Interviewer: One residue stands out at this site: an arginine on a target helix. The antibody's heavy chain sets an acid against it, yet also leaves an arginine of its own close by. The target is an Rrf2 family transcriptional regulator, and the binder is an antibody Fv, a heavy and a light variable domain. Here are the sequences, with residues numbered straight along each chain.
Target: MRLSTKCHLGVRVMLELAGLASAETLTLRELAHRESTSEKYLWQVLNALTSSGLVRAARGAQGGYQLARPSHAINLKDIVFALDGPSKLVAALKIKNSERGVERVECEIWVQMEQAIVRYLEKFSLTELRERCDKHNQSPDYVI
Starting design: VH: QVQLVQSGAELKKPGSSVKVSCKASGYTFNTFIFNWVKQAPGQGLEWIGRISYYRGTTHYNQDFKDKATLTVDKSTNTAYMELSSLRSEDTAVYYCARSDGDIIHDWGQGTLVTVSS VL: DIQMTQSPSTLSASVGDRVTITCKASENIKDYLSWYQQKPGKAPKLLIYGASKLRTGVPSRFSGSGSGTDFTLTISSLQPDDFATYYCGQGYSNPVTFGQGTKVEVK

A model of the two together, with the target as the first chain:
């Protein structure tokens, strides 16, 4: 499994939005500057996140973006699914219900692996991820 | 090491003002919120207000809107709370605390402000 | 303003006891409820957020439950380090408000 560049950017954008007060937003231009990316590319990411109900666009000409749900209620699975969709491991399930025992066992293994990945991603809320980022700033002598 | 380090204890006379500082360090993101909380001796926690680090946007508890003024200095990563027209009931420990959105995660060590004649 | 009412105000317990503290909000706050521990002379420490999510580094004997208006903090087997005052706090609506606190003390 490989996460797209859009997914990585989406995760970072969501982490930045998670720190905003309820009345605050960040504009497309501000987010693009912070992430050193084009507004056009970032707009595609924000559009997907908005369509998935993770981000809300503010009204008006100076509109911006904010989380649509609290940071503790949005996890890494939500973001990955919004931007990359469900795991492609299941795409090989064309052999599902095969009469060949070997093909059925292989399919079961891939389904179980996909389920394990999903459960792992669900563990990491935006709240948890921000805290983990802060803990990594406390690494040994060579991080500073 | 993420930290909120507050200025030291203050002894003040009634009618004066005080400015408490709170320096943040070790945080990865600059989209977070400073909160200020009062704890009078033997009492619970009372939220004074908050200030967004990034935008400087403030929100005050109505009970403190004429008492407290919140500011941020981004060049030093320091939040300030100024209490004006001090009275004896302002004697308390004052905490700064960081939140990500609506969750208060980290607290400073507290600053005792004592108001006496 | 959303009022947060904790009960009991004080409880006496022994090491090993199961301790339960309740917190009631005056209106629906969904799951925007946090629990804090405070020891004398120290700042509050976040234990639980989102009503039931345990902060990293907090012992698993602590758990939270509830949504809407009724919330519970449980300590499954009280340890010596757990004698402290506990506060609930809501982040659903400004102003942020806290319960009055529950002191857990040695029986």
């Amino acid at each position: 499994m490989r996460l797209s560049t859009k997914c990585h950017l989406g995760v970072r954008v969501m982490l930045e939005l998670a720190g905003l007060a309820s009345a605050e937003t960040l504009t497309l231009r501000e987010l693009a500057h912070r992430e050193s990316t084009s507004e056009k590319y970032l707009w595609q990411v924000l559009n997907a996140l908005t369509s998935s109900g993770l981000v809300r666009a503010a009204r008006g000409a100076q509109g911006g973006y904010q989380l649509a749900r609290p940071s503790h209620a949005i996890n890494l699975k939500d973001i990955v699914f919004a931007l990359d969709g469900p795991s492609k491991l299941v795409a090989a399930l064309k052999i599902k219900n095969s009469e060949r025992g070997v093909e059925r066992v292989e399919c079961e293994i891939w389904v179980q692996m996909e389920q394990a990945i999903v459960r792992y991603l669900e563990k990491f809320s935006l709240t948890e991820l921000r805290e983990r980022c802060d803990k990594h700033n406390q690494s040994p002598d060579y991080v500073i | 090491q993420v930290q909120l380090v507050q200025s030291g204890a203050e002894l003040k006379k009634p009618g004066s003002s005080v400015k408490v500082s709170c320096k943040a360090s070790g945080y990865t993101f600059n989209t977070f919120i400073f909160n200020w909380v009062k704890q009078a001796p033997g009492q619970g926690l009372e939220w004074i207000g908050r200030i967004s680090y990034y935008r400087g946007t403030t929100h005050y508890n109505q009970d403190f809107k004429d008492k407290a003024t919140l500011t941020v200095d981004k060049s030093t990563n320091t939040a300030y709370m100024e209490l004006s027209s001090l009275r004896s009931e302002d004697t308390a420990v004052y905490y700064c605390a960081r939140s990500d959105g609506d969750i208060i995660h980290d607290w400073g060590q507290g600053t005792l402000v004592t108001v006496s004649s | 303003d959303i009022q947060m009412t904790q009960s009991p105000s004080t409880l006496s317990a022994s090491v090993g006891d199961r301790v339960t503290i309740t917190c009631k909000a005056s209106e629906n706050i969904k799951d925007y409820l946090s629990w804090y521990q405070q020891k004398p002379g120290k700042a509050p420490k976040l234990l639980i957020y989102g009503a039931s999510k345990l902060r990293t580094g907090v012992p698993s004997r602590f758990s939270g439950s509830g949504s809407g208006t009724d919330f519970t903090l449980t300590i499954s087997s009280l340890q010596p380090d757990d004698f402290a005052t506990y506060y609930c706090g809501q982040g659903y609506s400004n102003p942020v408000t806290f319960g009055q606190g529950t002191k857990v003390e040695v029986k």
Where does that arginine fit in?

Designer: It is the target's R130. Heavy D100 forms a salt bridge with it, heavy F29 and T31 also touch it, and heavy R98 is the nearby like charge. Around it lie the target's E16, C133 and D134. Further off, the light chain covers H72, T127 and E131. Everything here, poses and outcomes alike, is computed rather than measured: a structure prediction model scores each interface, and each verdict on binding comes from that score.

Interviewer: Start with that heavy arginine in CDR-H3. What about R98H?

Designer: In the starting design, R98 makes a salt bridge with the target's D134, despite sitting near R130. The mutant is predicted to bind far more weakly, so the starting design stays the incumbent. The model finds no placement it trusts for H98. Histidine is a weaker base and often uncharged, so the likely loss is the charge pairing with D134.

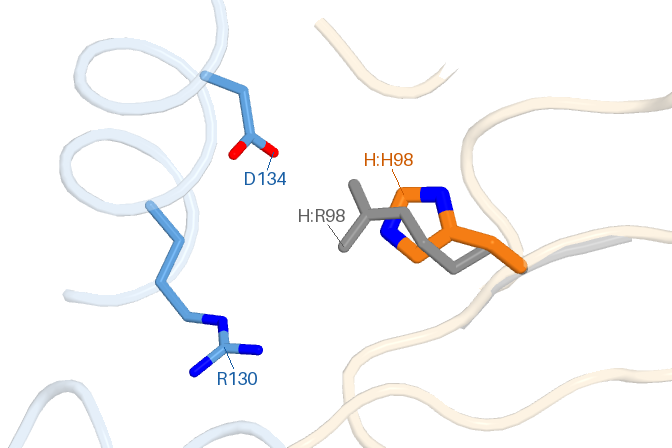
Heavy R98H near the target's R130 and D134, with the old side chain in gray, the new one in orange, the target's residues in blue and the mutant laid onto the earlier pose. In every panel, a dashed line is a polar contact in that particular model; a bond that most other predictions lack is treated as absent in the text.

Interviewer: Now the light chain: G50Y, in CDR-L2?

Designer: G50 has no side chain and only grazes the target's H72. Predicted binding is much reduced, and the mutation is dropped. No reliable contacts can be read for Y50. A large ring where there was only a hydrogen probably crowds the surface around H72.

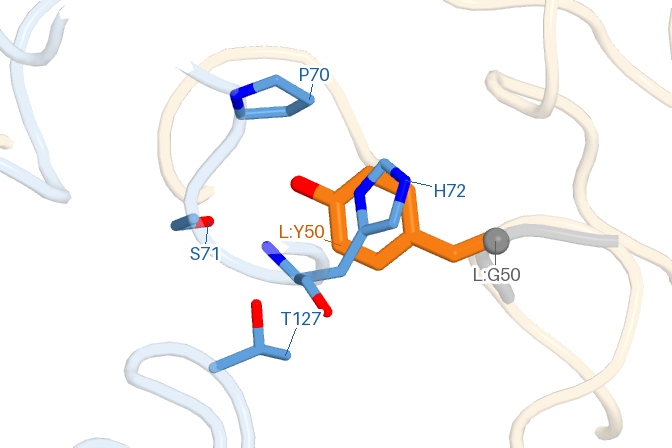
Light G50Y, laid onto the earlier pose, near the target's P70, S71, H72 and T127.

Interviewer: And heavy Y27W, at the start of CDR-H1?

Designer: Y27 lies beside the target's D134 and N137 with little real contact. This mutant outperforms the incumbent in silico and replaces it. W27 now makes a hydrogen bond to N137 through its backbone, and heavy Q1 gains a backbone-to-backbone one with the same residue, while heavy N30 loses its hydrogen bond to R34. Since the new bonds come from the backbone, the contacts don't say directly what the larger ring contributes.

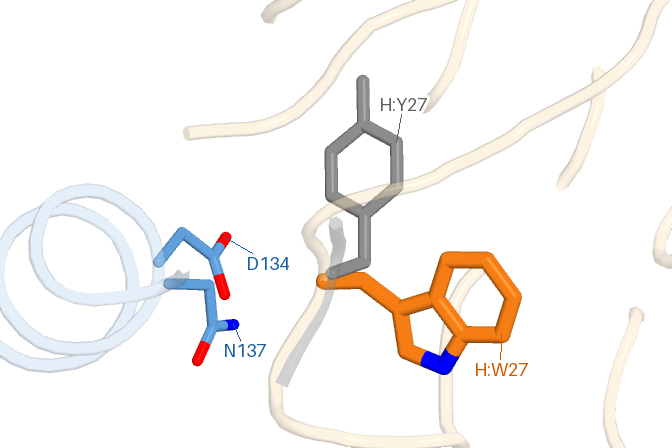
Heavy Y27W beside the target's D134 and N137.

Interviewer: Back to the light chain. What does Y49N do?

Designer: Y49 is a framework residue whose ring lies against the target's H72 and T127. With asparagine there, the mutant underperforms the incumbent in silico by a wide margin, and Y49 stays. The model can't settle on a pose for it. The likely cost is the aromatic surface, which a small polar side chain can't replace.

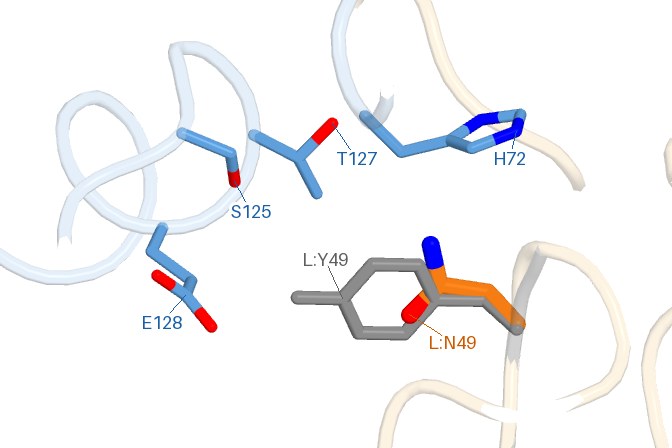
Light Y49N, laid onto the earlier pose, near the target's H72, S125, T127 and E128.

Interviewer: Next is a heavy-chain pair, T28I+D100T.

Designer: T28, in CDR-H1, hydrogen-bonds to D134, N137 and the backbone of C133. D100, in CDR-H3, holds R130 by a salt bridge. Predicted affinity is far lower for the pair, and the incumbent stands. Neither new residue has a dependable position. Isoleucine's side chain can't hydrogen-bond and threonine carries no charge, so either mutation could be to blame; the pair can't tell us which.

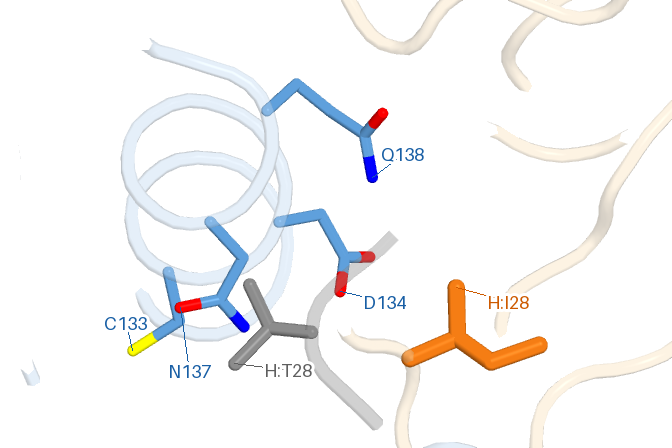
Heavy T28I near the target's C133, D134, N137 and Q138.

Interviewer: Another heavy pair: F29Y+R55D?

Designer: F29 is buried against the target's L15, E16, R130 and C133. R55, in CDR-H2, pairs with E30 and hydrogen-bonds to the backbone of T25. The double mutant is predicted to bind far more weakly and goes no further. Again the predicted complex is too uncertain to read. R55D puts an acid opposite E30, which should repel, but F29Y may also contribute.

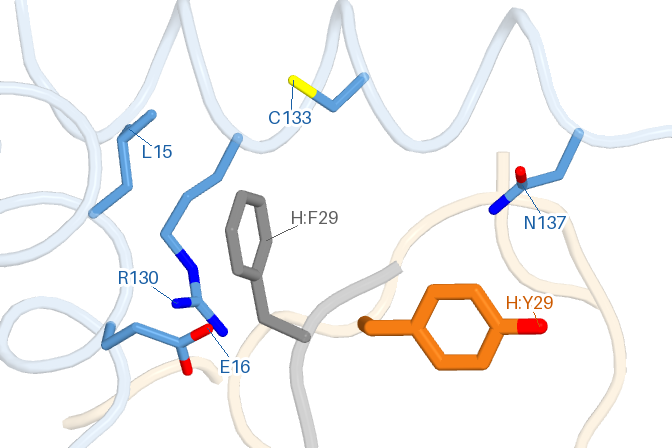
Heavy F29Y, laid onto the earlier pose, near the target's L15, E16, R130, C133 and N137.

Interviewer: What about D102T, in CDR-H3 of the heavy chain?

Designer: D102 has no steady contact with the target. Even so, predicted binding is sharply reduced, and D102 is kept. The model offers no trustworthy pose for T102, and the contacts don't explain the drop. The aspartate may matter within the antibody itself, but that is a guess.

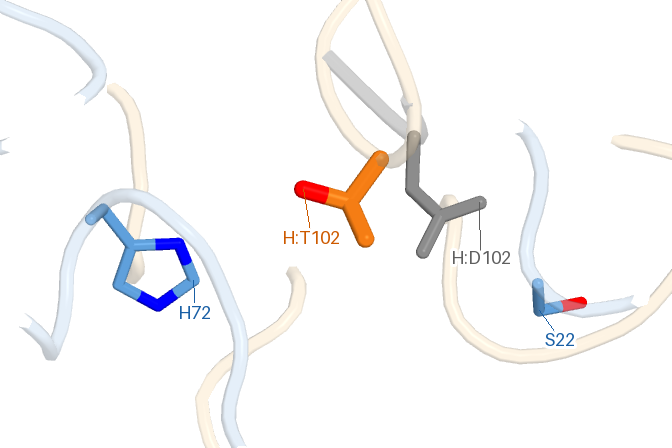
Heavy D102T, laid onto the earlier pose, near the target's S22 and H72.

Interviewer: Then the same position with proline, plus a light-chain mutation: heavy D102P + light Y49V.

Designer: The old residues are the ones we have met: D102 without a steady contact, Y49 against H72 and T127. In silico, this mutant also falls far short of the incumbent, which is unchanged. Neither replacement is placed with confidence. Valine is greasy but has no ring, which fits the idea that position 49 needs an aromatic, though D102P could account for the loss as well.

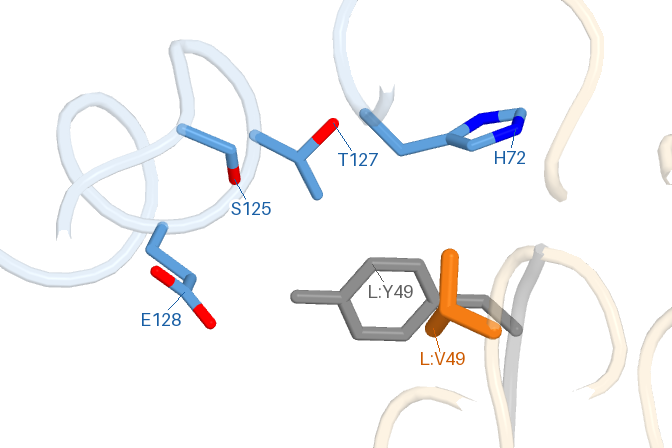
Light Y49V, laid onto the earlier pose, near the target's H72, S125, T127 and E128.

Interviewer: Heavy N30E, in CDR-H1?

Designer: In the incumbent, N30 is close to the target's R34 but hardly engages it. The mutant is predicted to bind more tightly, and it becomes the new incumbent. E30 forms a salt bridge with R34, while heavy T57 loses a hydrogen bond to E24. The gain probably comes from setting a negative charge against a positive one.

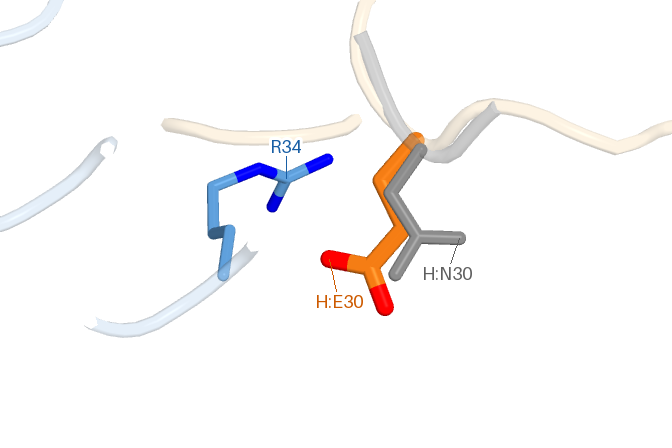
Heavy N30E facing the target's R34.

Interviewer: Light G50 again, this time as G50N?

Designer: The glycine still only brushes H72. Predicted affinity comes out much lower, and the glycine remains. N50 gets no confident placement. Asparagine is far smaller than tyrosine, so the trouble here may be having any side chain of that size or more.

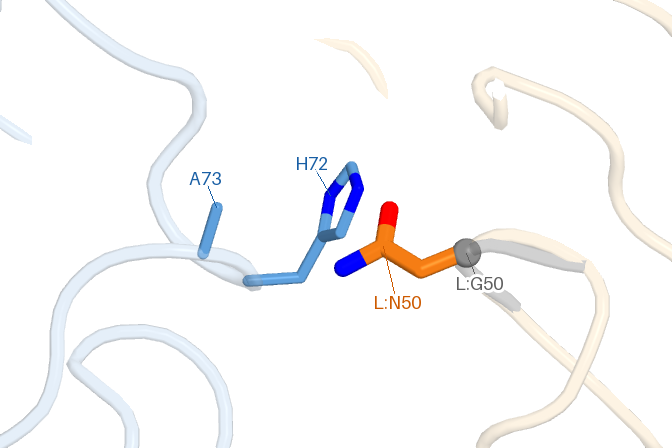
Light G50N, laid onto the earlier pose, near the target's H72 and A73.

Interviewer: And I103F, in heavy CDR-H3?

Designer: I103 sits against the target's H72. The mutant does far worse than the incumbent in the predictions, so isoleucine stays. Its interface can't be modelled reliably. Phenylalanine is also greasy, so its extra bulk is the likelier problem.

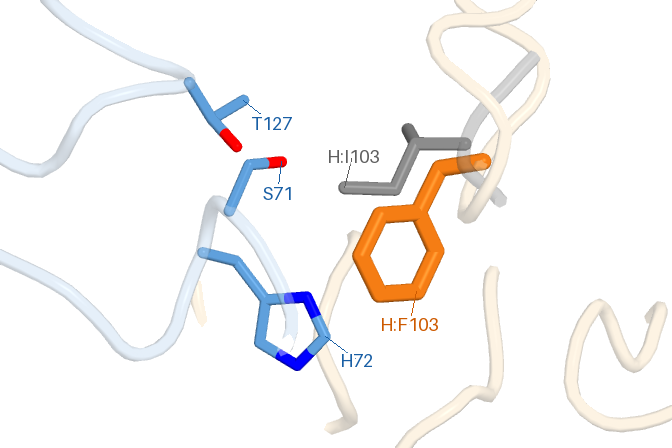
Heavy I103F, laid onto the earlier pose, near the target's S71, H72 and T127.

Interviewer: Now one mutation in each chain: heavy I33S + light V96P.

Designer: I33, in CDR-H1, rests on the target's A21. V96, in CDR-L3, has no steady contact. Predicted binding is improved, and both mutations are carried forward. S33 hardly meets A21, but heavy R50 now covers that alanine and heavy D100 reaches G19. A smaller side chain at 33 may make room for R50, but the two mutations were not separated, so neither gets the credit.

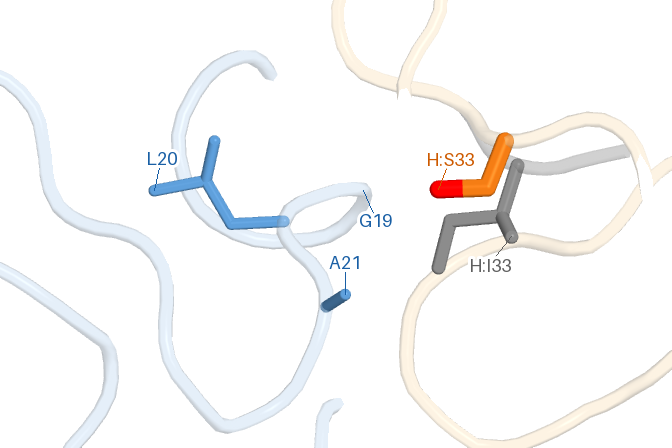
Heavy I33S near the target's G19, L20 and A21.

Interviewer: Position 31 in both chains: heavy T31E + light D31K?

Designer: Heavy T31 touches E16, G19 and L20 and hydrogen-bonds to R130 and to the backbone of E16. Light D31, in CDR-L1, hydrogen-bonds to H72. The double mutant is predicted to bind far more weakly, and it is set aside. No firm pose emerges for either residue. An acid at heavy 31 may be repelled by E16, but the lysine could be equally at fault.

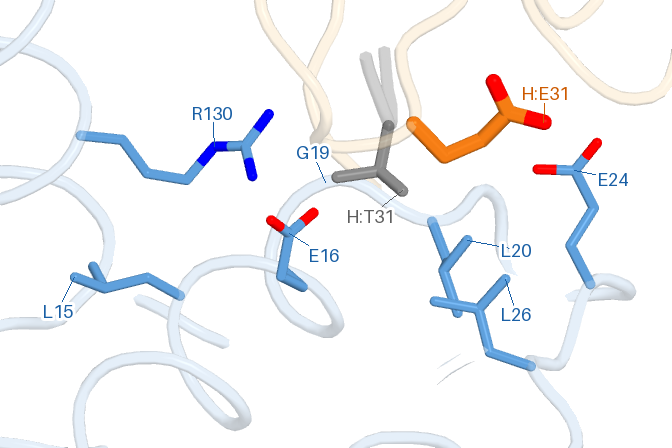
Heavy T31E, laid onto the earlier pose, near the target's L15, E16, G19, L20, E24, L26 and R130.

Interviewer: Heavy S52P, in CDR-H2?

Designer: S52 hydrogen-bonds to the target's E24. Predicted binding is essentially unchanged, and the incumbent keeps its serine. P52 has no steady contact, but heavy T57 picks up a backbone hydrogen bond to E24, and heavy Y54 shifts from L26 to A21 and E24. Heavy R50 lets go of A21, and heavy R55 loses the backbone of T25. These gains and losses may roughly cancel.

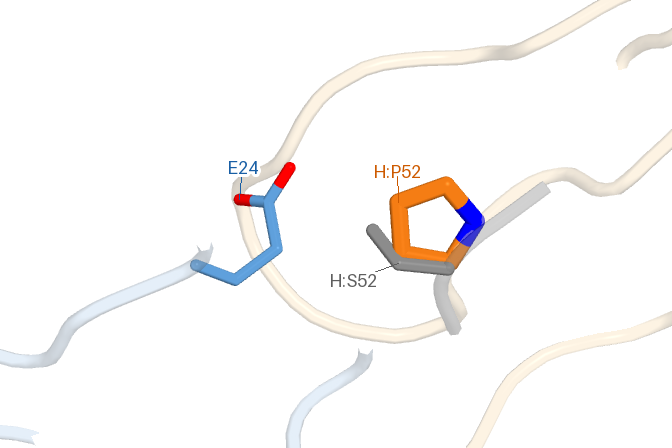
Heavy S52P near the target's E24.

Interviewer: And its neighbor, Y54F?

Designer: Y54 lies against the target's L26. The mutant is predicted to bind about as well as the incumbent, which is retained. F54 touches L20 and E24 as well as L26. The two side chains differ only by a hydroxyl, so the ring is probably what counts here.

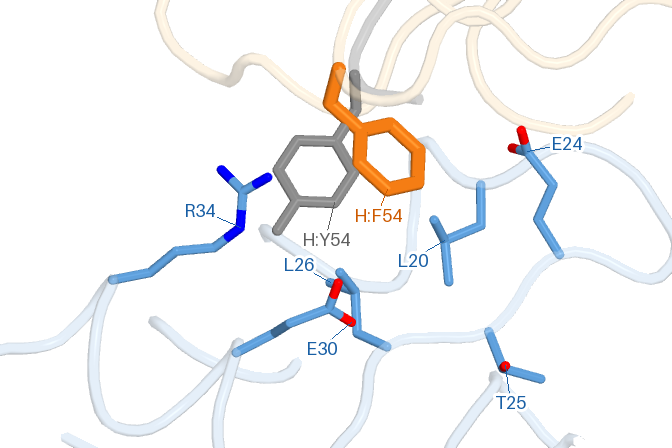
Heavy Y54F near the target's L20, E24, T25, L26, E30 and R34.

Interviewer: Which design comes out on top?

Designer: The one with heavy Y27W + N30E + I33S and light V96P. It is predicted to bind far more tightly than the starting design, though whether it really binds is unknown.
Final design: VH: QVQLVQSGAELKKPGSSVKVSCKASGWTFETFSFNWVKQAPGQGLEWIGRISYYRGTTHYNQDFKDKATLTVDKSTNTAYMELSSLRSEDTAVYYCARSDGDIIHDWGQGTLVTVSS VL: DIQMTQSPSTLSASVGDRVTITCKASENIKDYLSWYQQKPGKAPKLLIYGASKLRTGVPSRFSGSGSGTDFTLTISSLQPDDFATYYCGQGYSNPPTFGQGTKVEVK

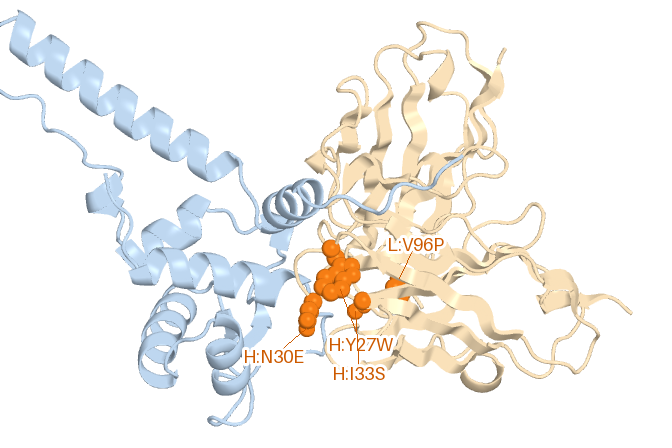
The whole final complex, with the target in pale blue, the binder in pale orange and the side chains that differ from the start as orange spheres.

Interviewer: So what does this target want from a binder?

Designer: The predictions favor matched charges on the heavy chain. An acid at 30 suits the target's R34, and arginine at 98 suits D134 better than histidine does. D100 facing R130 and R55 facing E30 look worth keeping, but their replacements were only tried in pairs. The same doubt covers T28, F29 and T31 in CDR-H1, which together hold the helix residues from E16 to D134, and light D31 at H72.

Tryptophan is favored over tyrosine at heavy 27, and an aromatic ring, with or without its hydroxyl, serves at heavy 54. Serine at heavy 33 is favored only in company with proline at light 96. Heavy 52 tolerates serine or proline.

Around H72, the predictions favor a close, modest fit: tyrosine at light 49, bare glycine at light 50, and isoleucine rather than phenylalanine at heavy 103. What to avoid is added bulk there, lost or reversed charge where a salt bridge already stands, and the assumption that a residue without contacts is free to change. Heavy D102 touches nothing steadily, yet the predictions favor leaving it alone.